# Designing a minibinder against a HypC/HupF chaperone

How can a small helical protein grip both a tryptophan on a loop and a greasy helical surface edged with glutamates? Nonpolar groups need covering, while nearby charges need water or a partner. This is the problem posed by the hydrogenase assembly chaperone HypC/HupF from Thermoproteaceae.

Target sequence: MCWAVPAVVQKIEGDTVWVDIGDGVPRPAVLGISDARVSPGDFVLVHAGVVISVLDFNAIEEFKKNYVELFTELAAASGEDVEKVREEVEKSFEEWLKTARERALEKQQNQYAVW

The starting binder has 65 residues in three helices: DEEILRMVEELEEIFSGLGNEAAMRILRKVKDRLAGADDDDDEETRRLRRAFRRAYDRAKRLFLQ

Predicted complex (target, then binder):
């Protein structure tokens, strides 16, 4: 079973959506949502090379909440400080998203600013 | 516990790609506790297995939607 992975759109070239899964390396995907548009900086879910979801601000917050709750449950069961884990996992997610978005903006600027 | 260890490794791959060190630390702790578990099934180990299965089901809803 293939997992959908979170990614940030870096650029769109023709029918190809190039995404960043957090390492800054552009990876090709195709848009699988007929009524959706994507822009650099958008948060997406990618399954088997296909963009299957584009999350707006509210959807990102809900995703983050559930993402963090996954680890607070494990923290409780493994004897970790639940509130400390919550803060650390949430901060790491936010930094990942911020860094990926900044990278997408930087690539967009380079594409236009050369000339 | 071979199935559960495989499931932990699946999550490790996802969260390693996301670069979330806190998440990776928790997953490694879970993996170490379950890999070292005796088959005597003490109560703490059973609770951790159940919590992990619930967490894995939540991960499926997040990443398989």
């Amino acid at each position: 079973m293939c997992w959908a992975v979170p990614a940030v759109v870096q650029k769109i070239e023709g029918d190809t959506v190039w995404v960043d899964i957090g390492d800054g390396v552009p990876r090709p995907a195709v848009l699988g949502i007929s009524d959706a548009r994507v822009s650099p900086g958008d948060f997406v879910l990618v399954h088997a090379g296909v963009v299957i979801s584009v999350l707006d601000f509210n959807a990102i917050e809900e995703f983050k909440k559930n993402y963090v709750e996954l680890f607070t449950e494990l923290a409780a069961a493994s004897g970790e400080d639940v509130e400390k884990v919550r803060e650390e996992v949430e901060k790491s997610f936010e930094e990942w998203l911020k860094t990926a978005r900044e990278r997408a903006l930087e690539k967009q600027q380079n594409q236009y600013a050369v000339w | 516990d071979e199935e559960i260890l495989r499931m932990v490794e699946e999550l490790e791959e996802i969260f390693s790609g996301l670069g979330n060190e806190a998440a990776m630390r928790i997953l490694r702790k879970v993996k170490d506790r379950l890999a070292g578990a005796d088959d005597d099934d003490d109560e703490e180990t059973r609770r951790l297995r159940r919590a992990f299965r619930r967490a894995y089901d939540r991960a499926k809803r997040l990443f398989l939607q």

Every structure and outcome here is a computational prediction, untested at the bench. Each variant changes the current lead, meaning the best binder so far, and its changes are carried forward only if it takes over that role.

1. What happens to the starting binder with L11I, G19V and L48P? The variant underperforms in silico. Binder L48 rests against target A77 and S78, whereas proline only grazes A77 and may also distort the third helix. Positions 11 and 19 hardly reach the target before or after, so proline is the likeliest suspect.

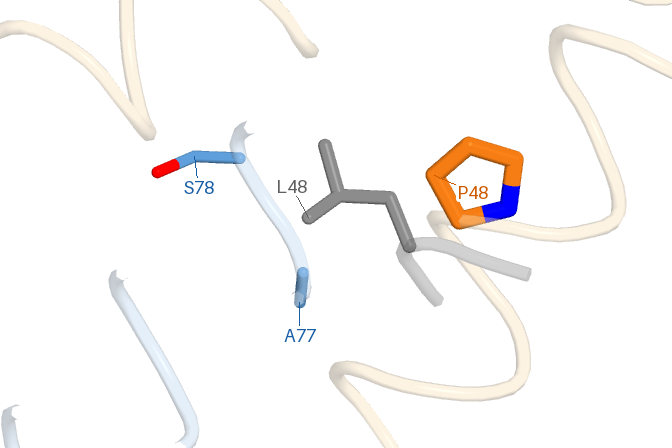
L48P beside target A77 and S78, with the old side chain gray, the new one orange and target residues blue. Dashes in these pictures mark polar contacts in a single prediction; the text goes by what most predictions agree on, which may be fewer bonds.

2. How do L27R, K29R and R58M fare together? They are predicted to weaken binding greatly, and no reliable complex emerges. Methionine cannot reproduce the salt bridges from binder R58 to target E69 and E73, while L27R puts a charge where leucine meets target F71. Either could be costly.

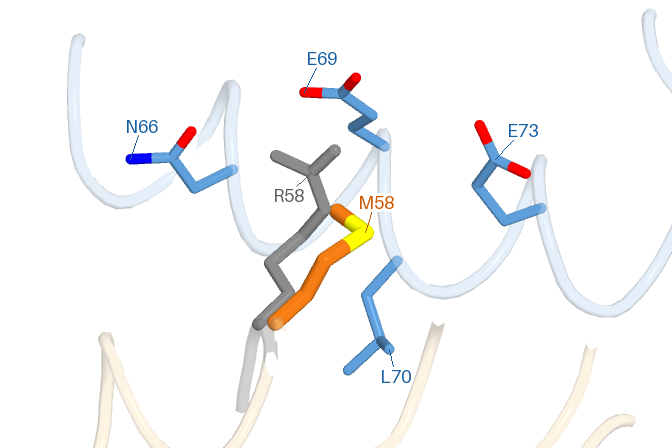
R58M with target N66, E69, L70 and E73.

3. What about L27K, R54K and F63Q? This is a poorer predicted binder. The ring of binder F63 lies against target W3, P6 and F63. Glutamine still touches W3 and hydrogen bonds to the target's A4 backbone, but leaves the other two, suggesting that nonpolar coverage matters here. Binder K27 also draws away from target F71.

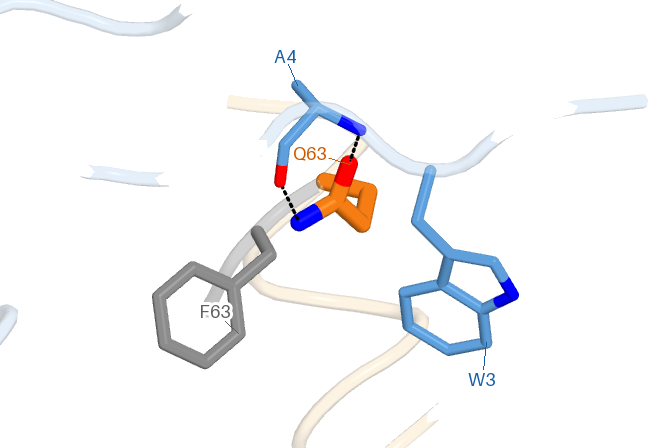
F63Q near target W3 and A4, with the old binder laid onto the new pose.

4. Where do F15L, L48A and R54V take us? They are predicted to destabilize the complex. Binder F15 spans target Y67 and F71, while leucine holds only F71. Alanine at binder position 48 keeps target A77 but loses S78. New contacts elsewhere apparently fail to compensate for the smaller side chains.

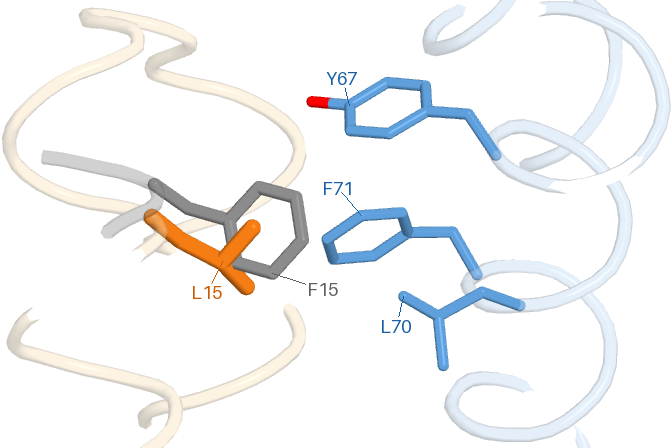
F15L beside target Y67, L70 and F71.

5. What would you expect from F15Y, I26L, L27K and A51N? The variant underperforms badly in silico, with no dependable placement on the target. In the current lead, F15, I26 and L27 all gather around target F71. Adding a hydroxyl and a charge while reshaping this oily cluster plausibly disrupts it.

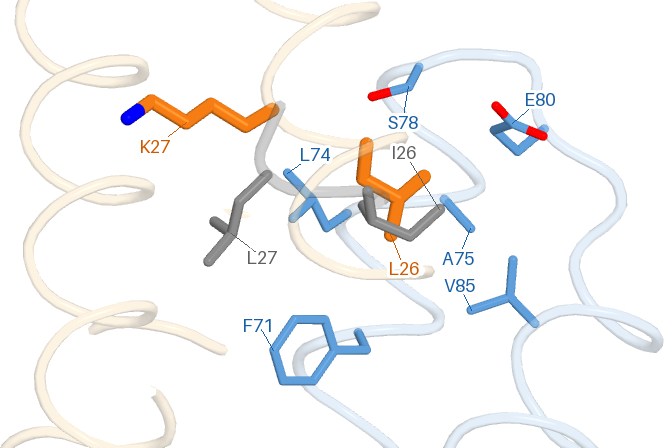
I26L and L27K with target F71, L74, E80 and V85.

6. How does the binder respond to A23W, R25H, R58K and F63I? Binding is predicted to weaken. The new tryptophan reaches target Y67, F71, V89 and F93, but polar links disappear. Binder H25 loses the salt bridge to target E88, K58 the hydrogen bond to target N66, and I63 the backbone bond to target A4. Those losses may outweigh the added packing.

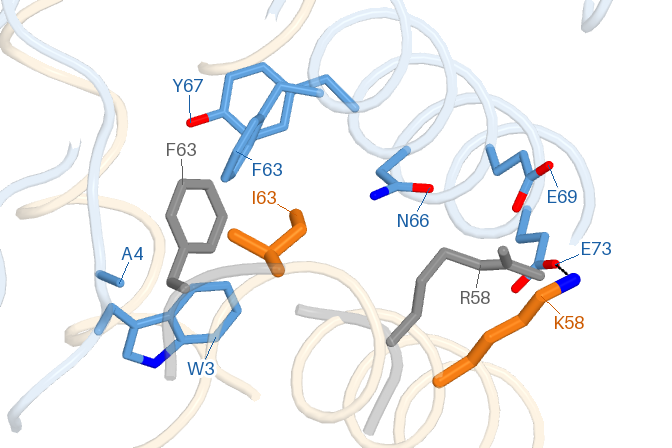
F63I and R58K among target W3, A4, N66, E69 and E73.

7. What follows from L11S, F15H, A59H and L64Q? A poorer predicted binder results. Binder S11, H15 and Q64 gain hydrogen bonds to target W3, Y67 and the C2 backbone, respectively, while binder R58 loses target N66 and L70. Polar groups must shed water to enter an interface, and the new bonds may not repay that cost.

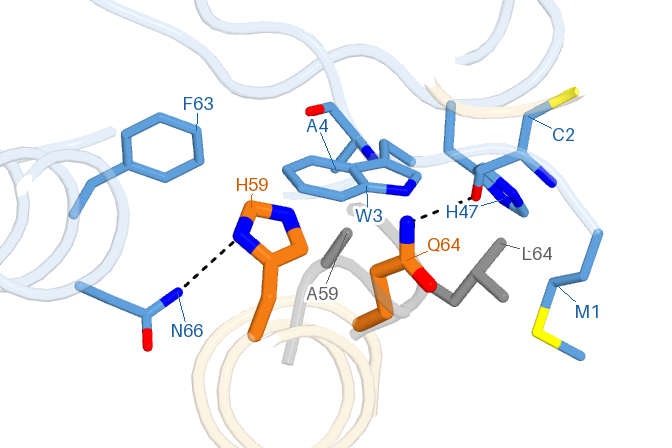
L64Q and A59H near target C2, W3, A4 and F63.

8. And if the changes are E10F, R33L, R58S and Q65F? The variant underperforms in silico. The binder shifts, and its F10 finds target W3 and V5. However, binder L33 loses the hydrogen bond to the target's S78 backbone, and serine at 58 gives up the salt bridges to target E69 and E73, probably loosening that side of the interface.

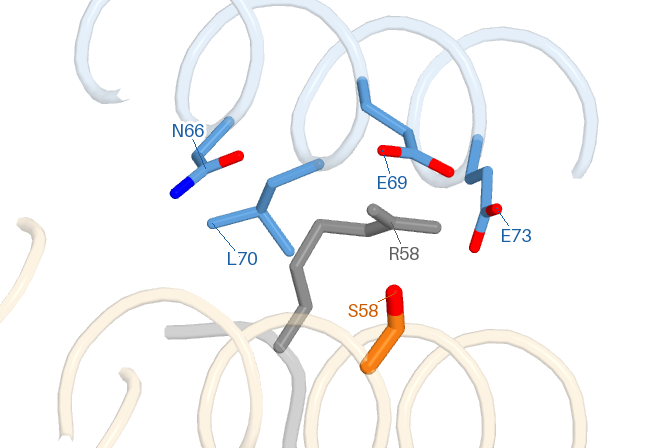
R58S with target N66, E69, L70 and E73.

9. What do L18M, A23R and Y56M do? They are predicted to destabilize the complex severely, leaving no trustworthy structure to inspect. Binder A23 sits directly against target F71, so a long, charged arginine may fit poorly there, though neither methionine can be cleared.

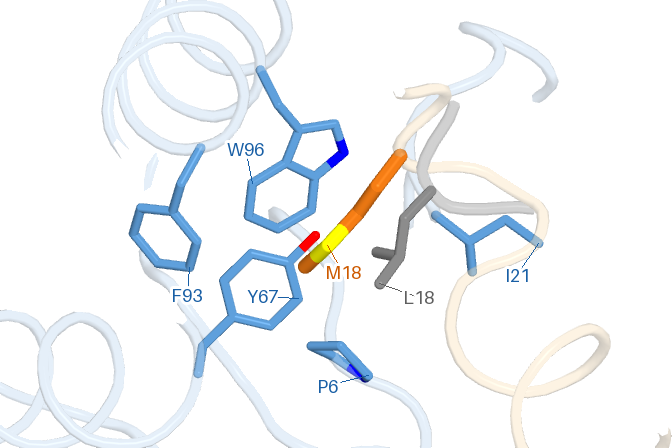
L18M among target P6, Y67 and W96.

10. How about I14L, N20K and K60R? These are predicted to strengthen binding greatly, and the variant becomes the current lead. Binder positions 14 and 60 stay on target W3, which gains packing from binder E13 and a backbone hydrogen bond with binder E10. Yet lysine at 20 abandons asparagine's hydrogen bonds to target Y67, V89 and S92. Closer engagement of W3 may explain the gain, but no single change can take the credit.

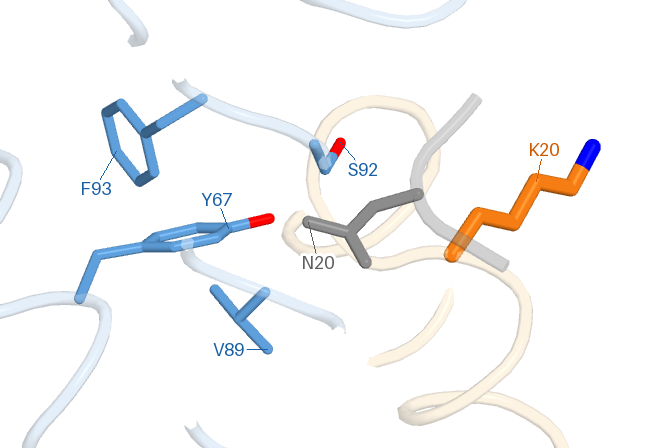
N20K beside target Y67, V89 and S92.

11. On this new background, what comes of E10M, A22E, A23G and F63M? We get a much poorer predicted binder. Glycine at 23 nearly loses target F71 and may loosen the second helix. Methionine at 63 preserves the backbone bond to target A4 but leaves target L70, and binder L18 loses several partners too.

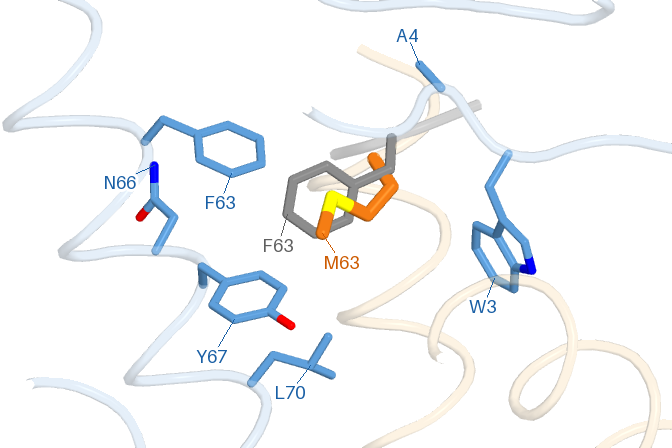
F63M with target W3, A4, F63 and L70.

12. What is the effect of L14V, F15A and G17M? The variant underperforms by a wide margin in silico. Binder F15 covers target Y67, L70 and F71, a patch that alanine scarcely reaches. Although binder M17 picks up target V5 and I21, that seems little compensation for the missing ring and the lost links from binder E10 and E13 to target W3.

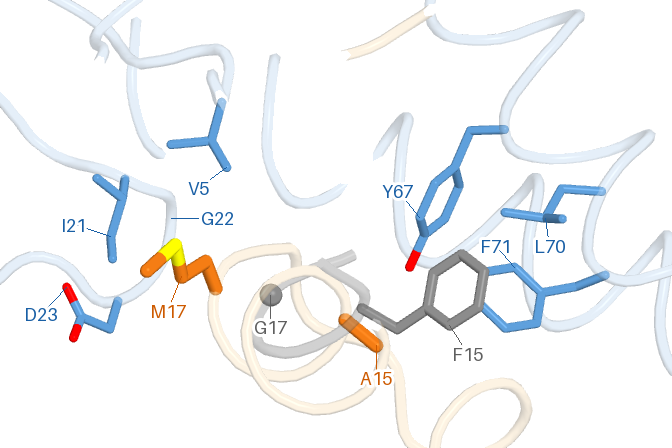
F15A and G17M near target V5, I21, Y67, L70 and F71.

13. Which way do L18M, A22L and R60K move the prediction? They are predicted to weaken binding. Binder M18 retains much of leucine's aromatic surroundings but leaves target G22 and F63, while binder L22 adds target V89. Target W3 keeps its contact with binder position 60 but loses binder E13. These mixed exchanges offer no clear cause.

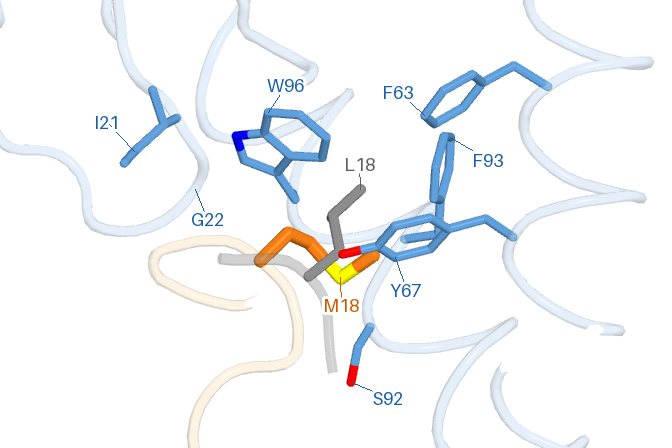
L18M among target I21, G22, F63, Y67 and W96.

14. What if we make L11D, E13Y, A59L and L64F? The complex is predicted to be strongly destabilized, and its arrangement is uncertain. All four original binder residues touch target W3. A carboxylate and three bulkier side chains could make its surroundings both too polar and too crowded.

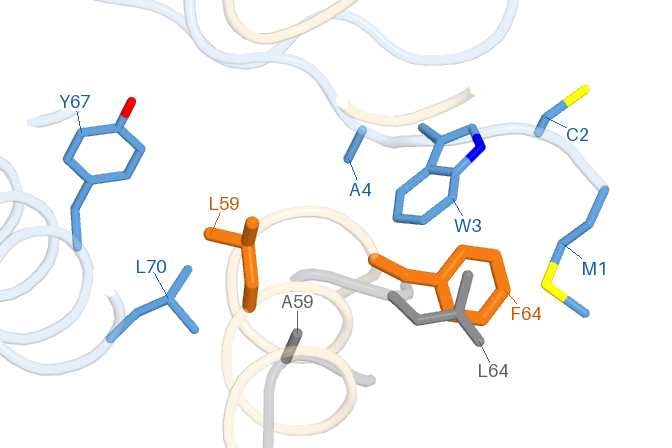
A59L and L64F with target M1, W3 and L70.

15. How do G17I, L18M, G19K and L48A compare? This variant outperforms the current lead in silico and replaces it. Binder residue 18 moves from the target's Y67, F93 and W96 to V5 and P6, and binder K19 meets target I21. Alanine at 48 keeps target A77, while binder V30 now covers A77 and S78. Both L18M and L48A also appear in earlier losing variants, so their value may depend on their neighbors.

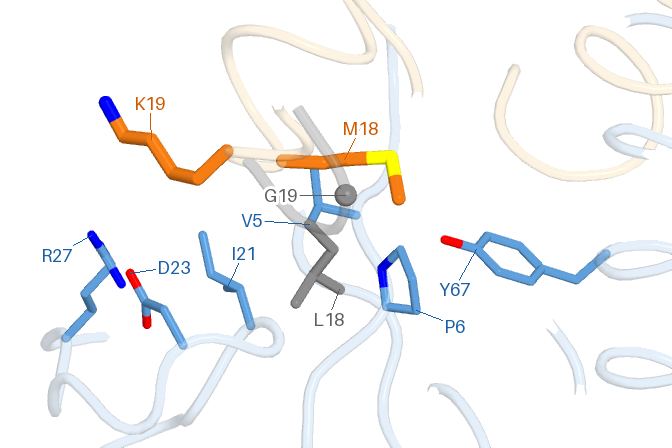
L18M and G19K near target V5, P6 and I21, with the old binder laid onto the new pose.

16. From here, what do E13T, K19Y and A23K bring? They are predicted to weaken binding sharply. Threonine at 13 only brushes target W3, tyrosine at 19 trades target I21 for D23, and binder M18 loses target P6. Lysine at 23 hydrogen bonds to target Y67, but its charge may be unwelcome beside target F71.

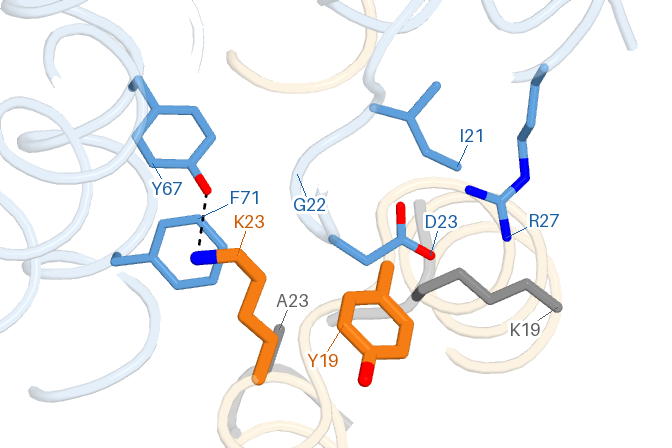
K19Y and A23K with target I21, D23, Y67 and F71.

17. What happens with A48I, A59G and F63A? The variant is a far poorer predicted binder. Alanine at 63 gives up the ring's packing against target W3, P6, F63 and Y67, along with the backbone bond to A4. Glycine at 59 loses target L70. The binder shifts, as might be expected if an anchor were removed, even though its I48 adds target L74.

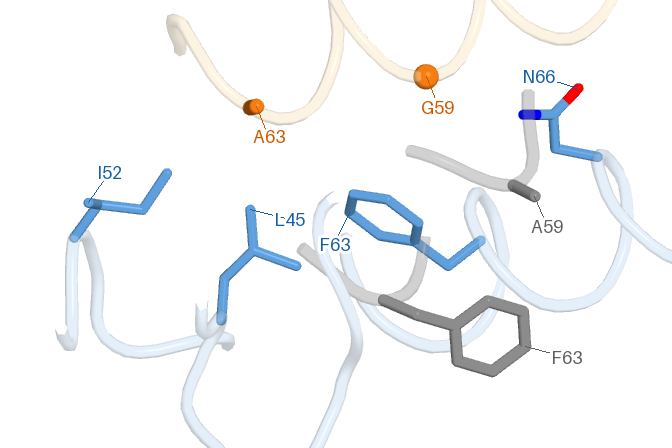
F63A and A59G near target L45, I52, F63 and N66, with the old binder laid onto the new pose.

18. What should we expect of E10R, R58F and A59L? The variant underperforms heavily in silico. Binder R10 and L59 both gain contact with target W3. Phenylalanine at 58, however, merely leans on target N66, without arginine's hydrogen bond to it or salt bridge to target E73. This acidic edge seems poorly served by a nonpolar ring.

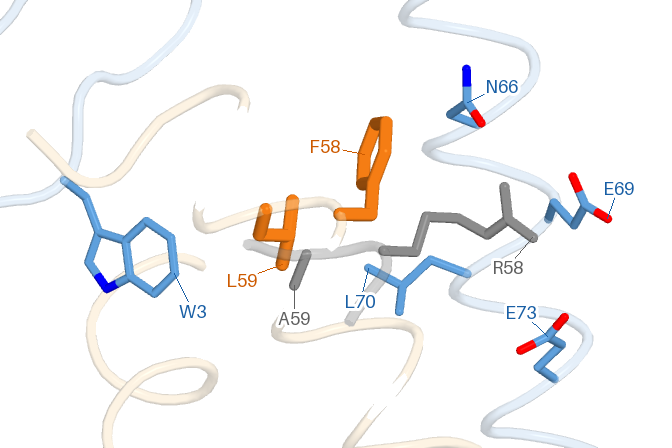
R58F and A59L among target W3, N66, L70 and E73.

19. How do L14G, F15W and R60F turn out? They are predicted to destabilize the complex greatly. Tryptophan at 15 touches more of the target, adding W3 and L70 to F71 and L74. But glycine at 14 all but releases target W3 and may weaken the first helix, while binder F60 finds no lasting partner.

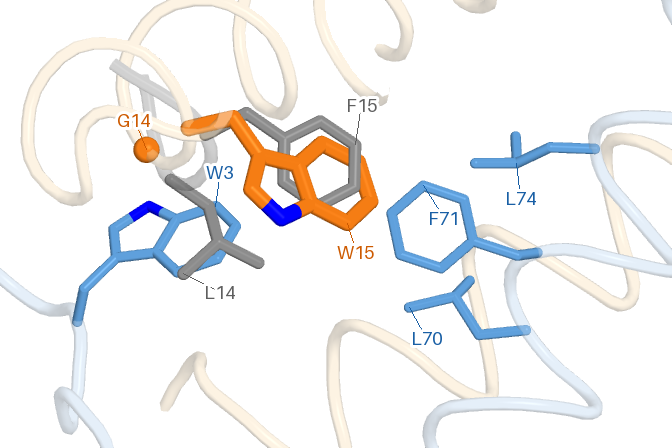
F15W and L14G beside target W3, L70, F71 and L74.

The best design overall is variant 15, a far better predicted binder than the start, with a confidently modelled interface. It carries I14L, N20K and K60R, followed by G17I, L18M, G19K and L48A.

Final sequence: DEEILRMVEELEELFSIMKKEAAMRILRKVKDRLAGADDDDDEETRRARRAFRRAYDRARRLFLQ

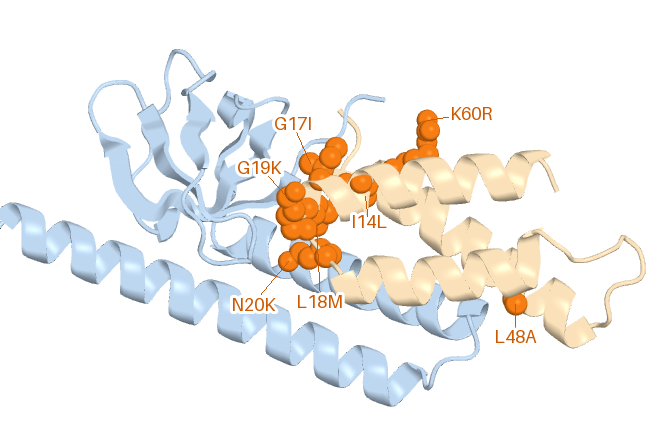
The final complex, with the target pale blue, the binder pale orange and side chains that differ from the start as orange spheres.

So what does this target want? Because the changes always come in groups, each preference is an inference. Around the target's N-terminal segment, the predictions favor enclosing W3 with binder E13, L14, F63 and L64, backed by main-chain hydrogen bonds to target C2 and A4. Nearby, the long, flexible side chains of binder M18 and K19 cover target V5, P6 and I21.

Along the target's helical surface, the predictions favor nonpolar packing from binder F15, I26, V30 and F52, with small alanines at 23 and 59. At the acidic rim they favor positive charge, pairing binder R58 with target E73, and binder R25 and K29 with target E80.

They disfavor replacing binder F15, F63 or R58, placing charges at binder positions 23 or 27 beside target F71, and introducing glycine or proline into the helices. Extra contacts elsewhere repeatedly fail to rescue variants that make such changes.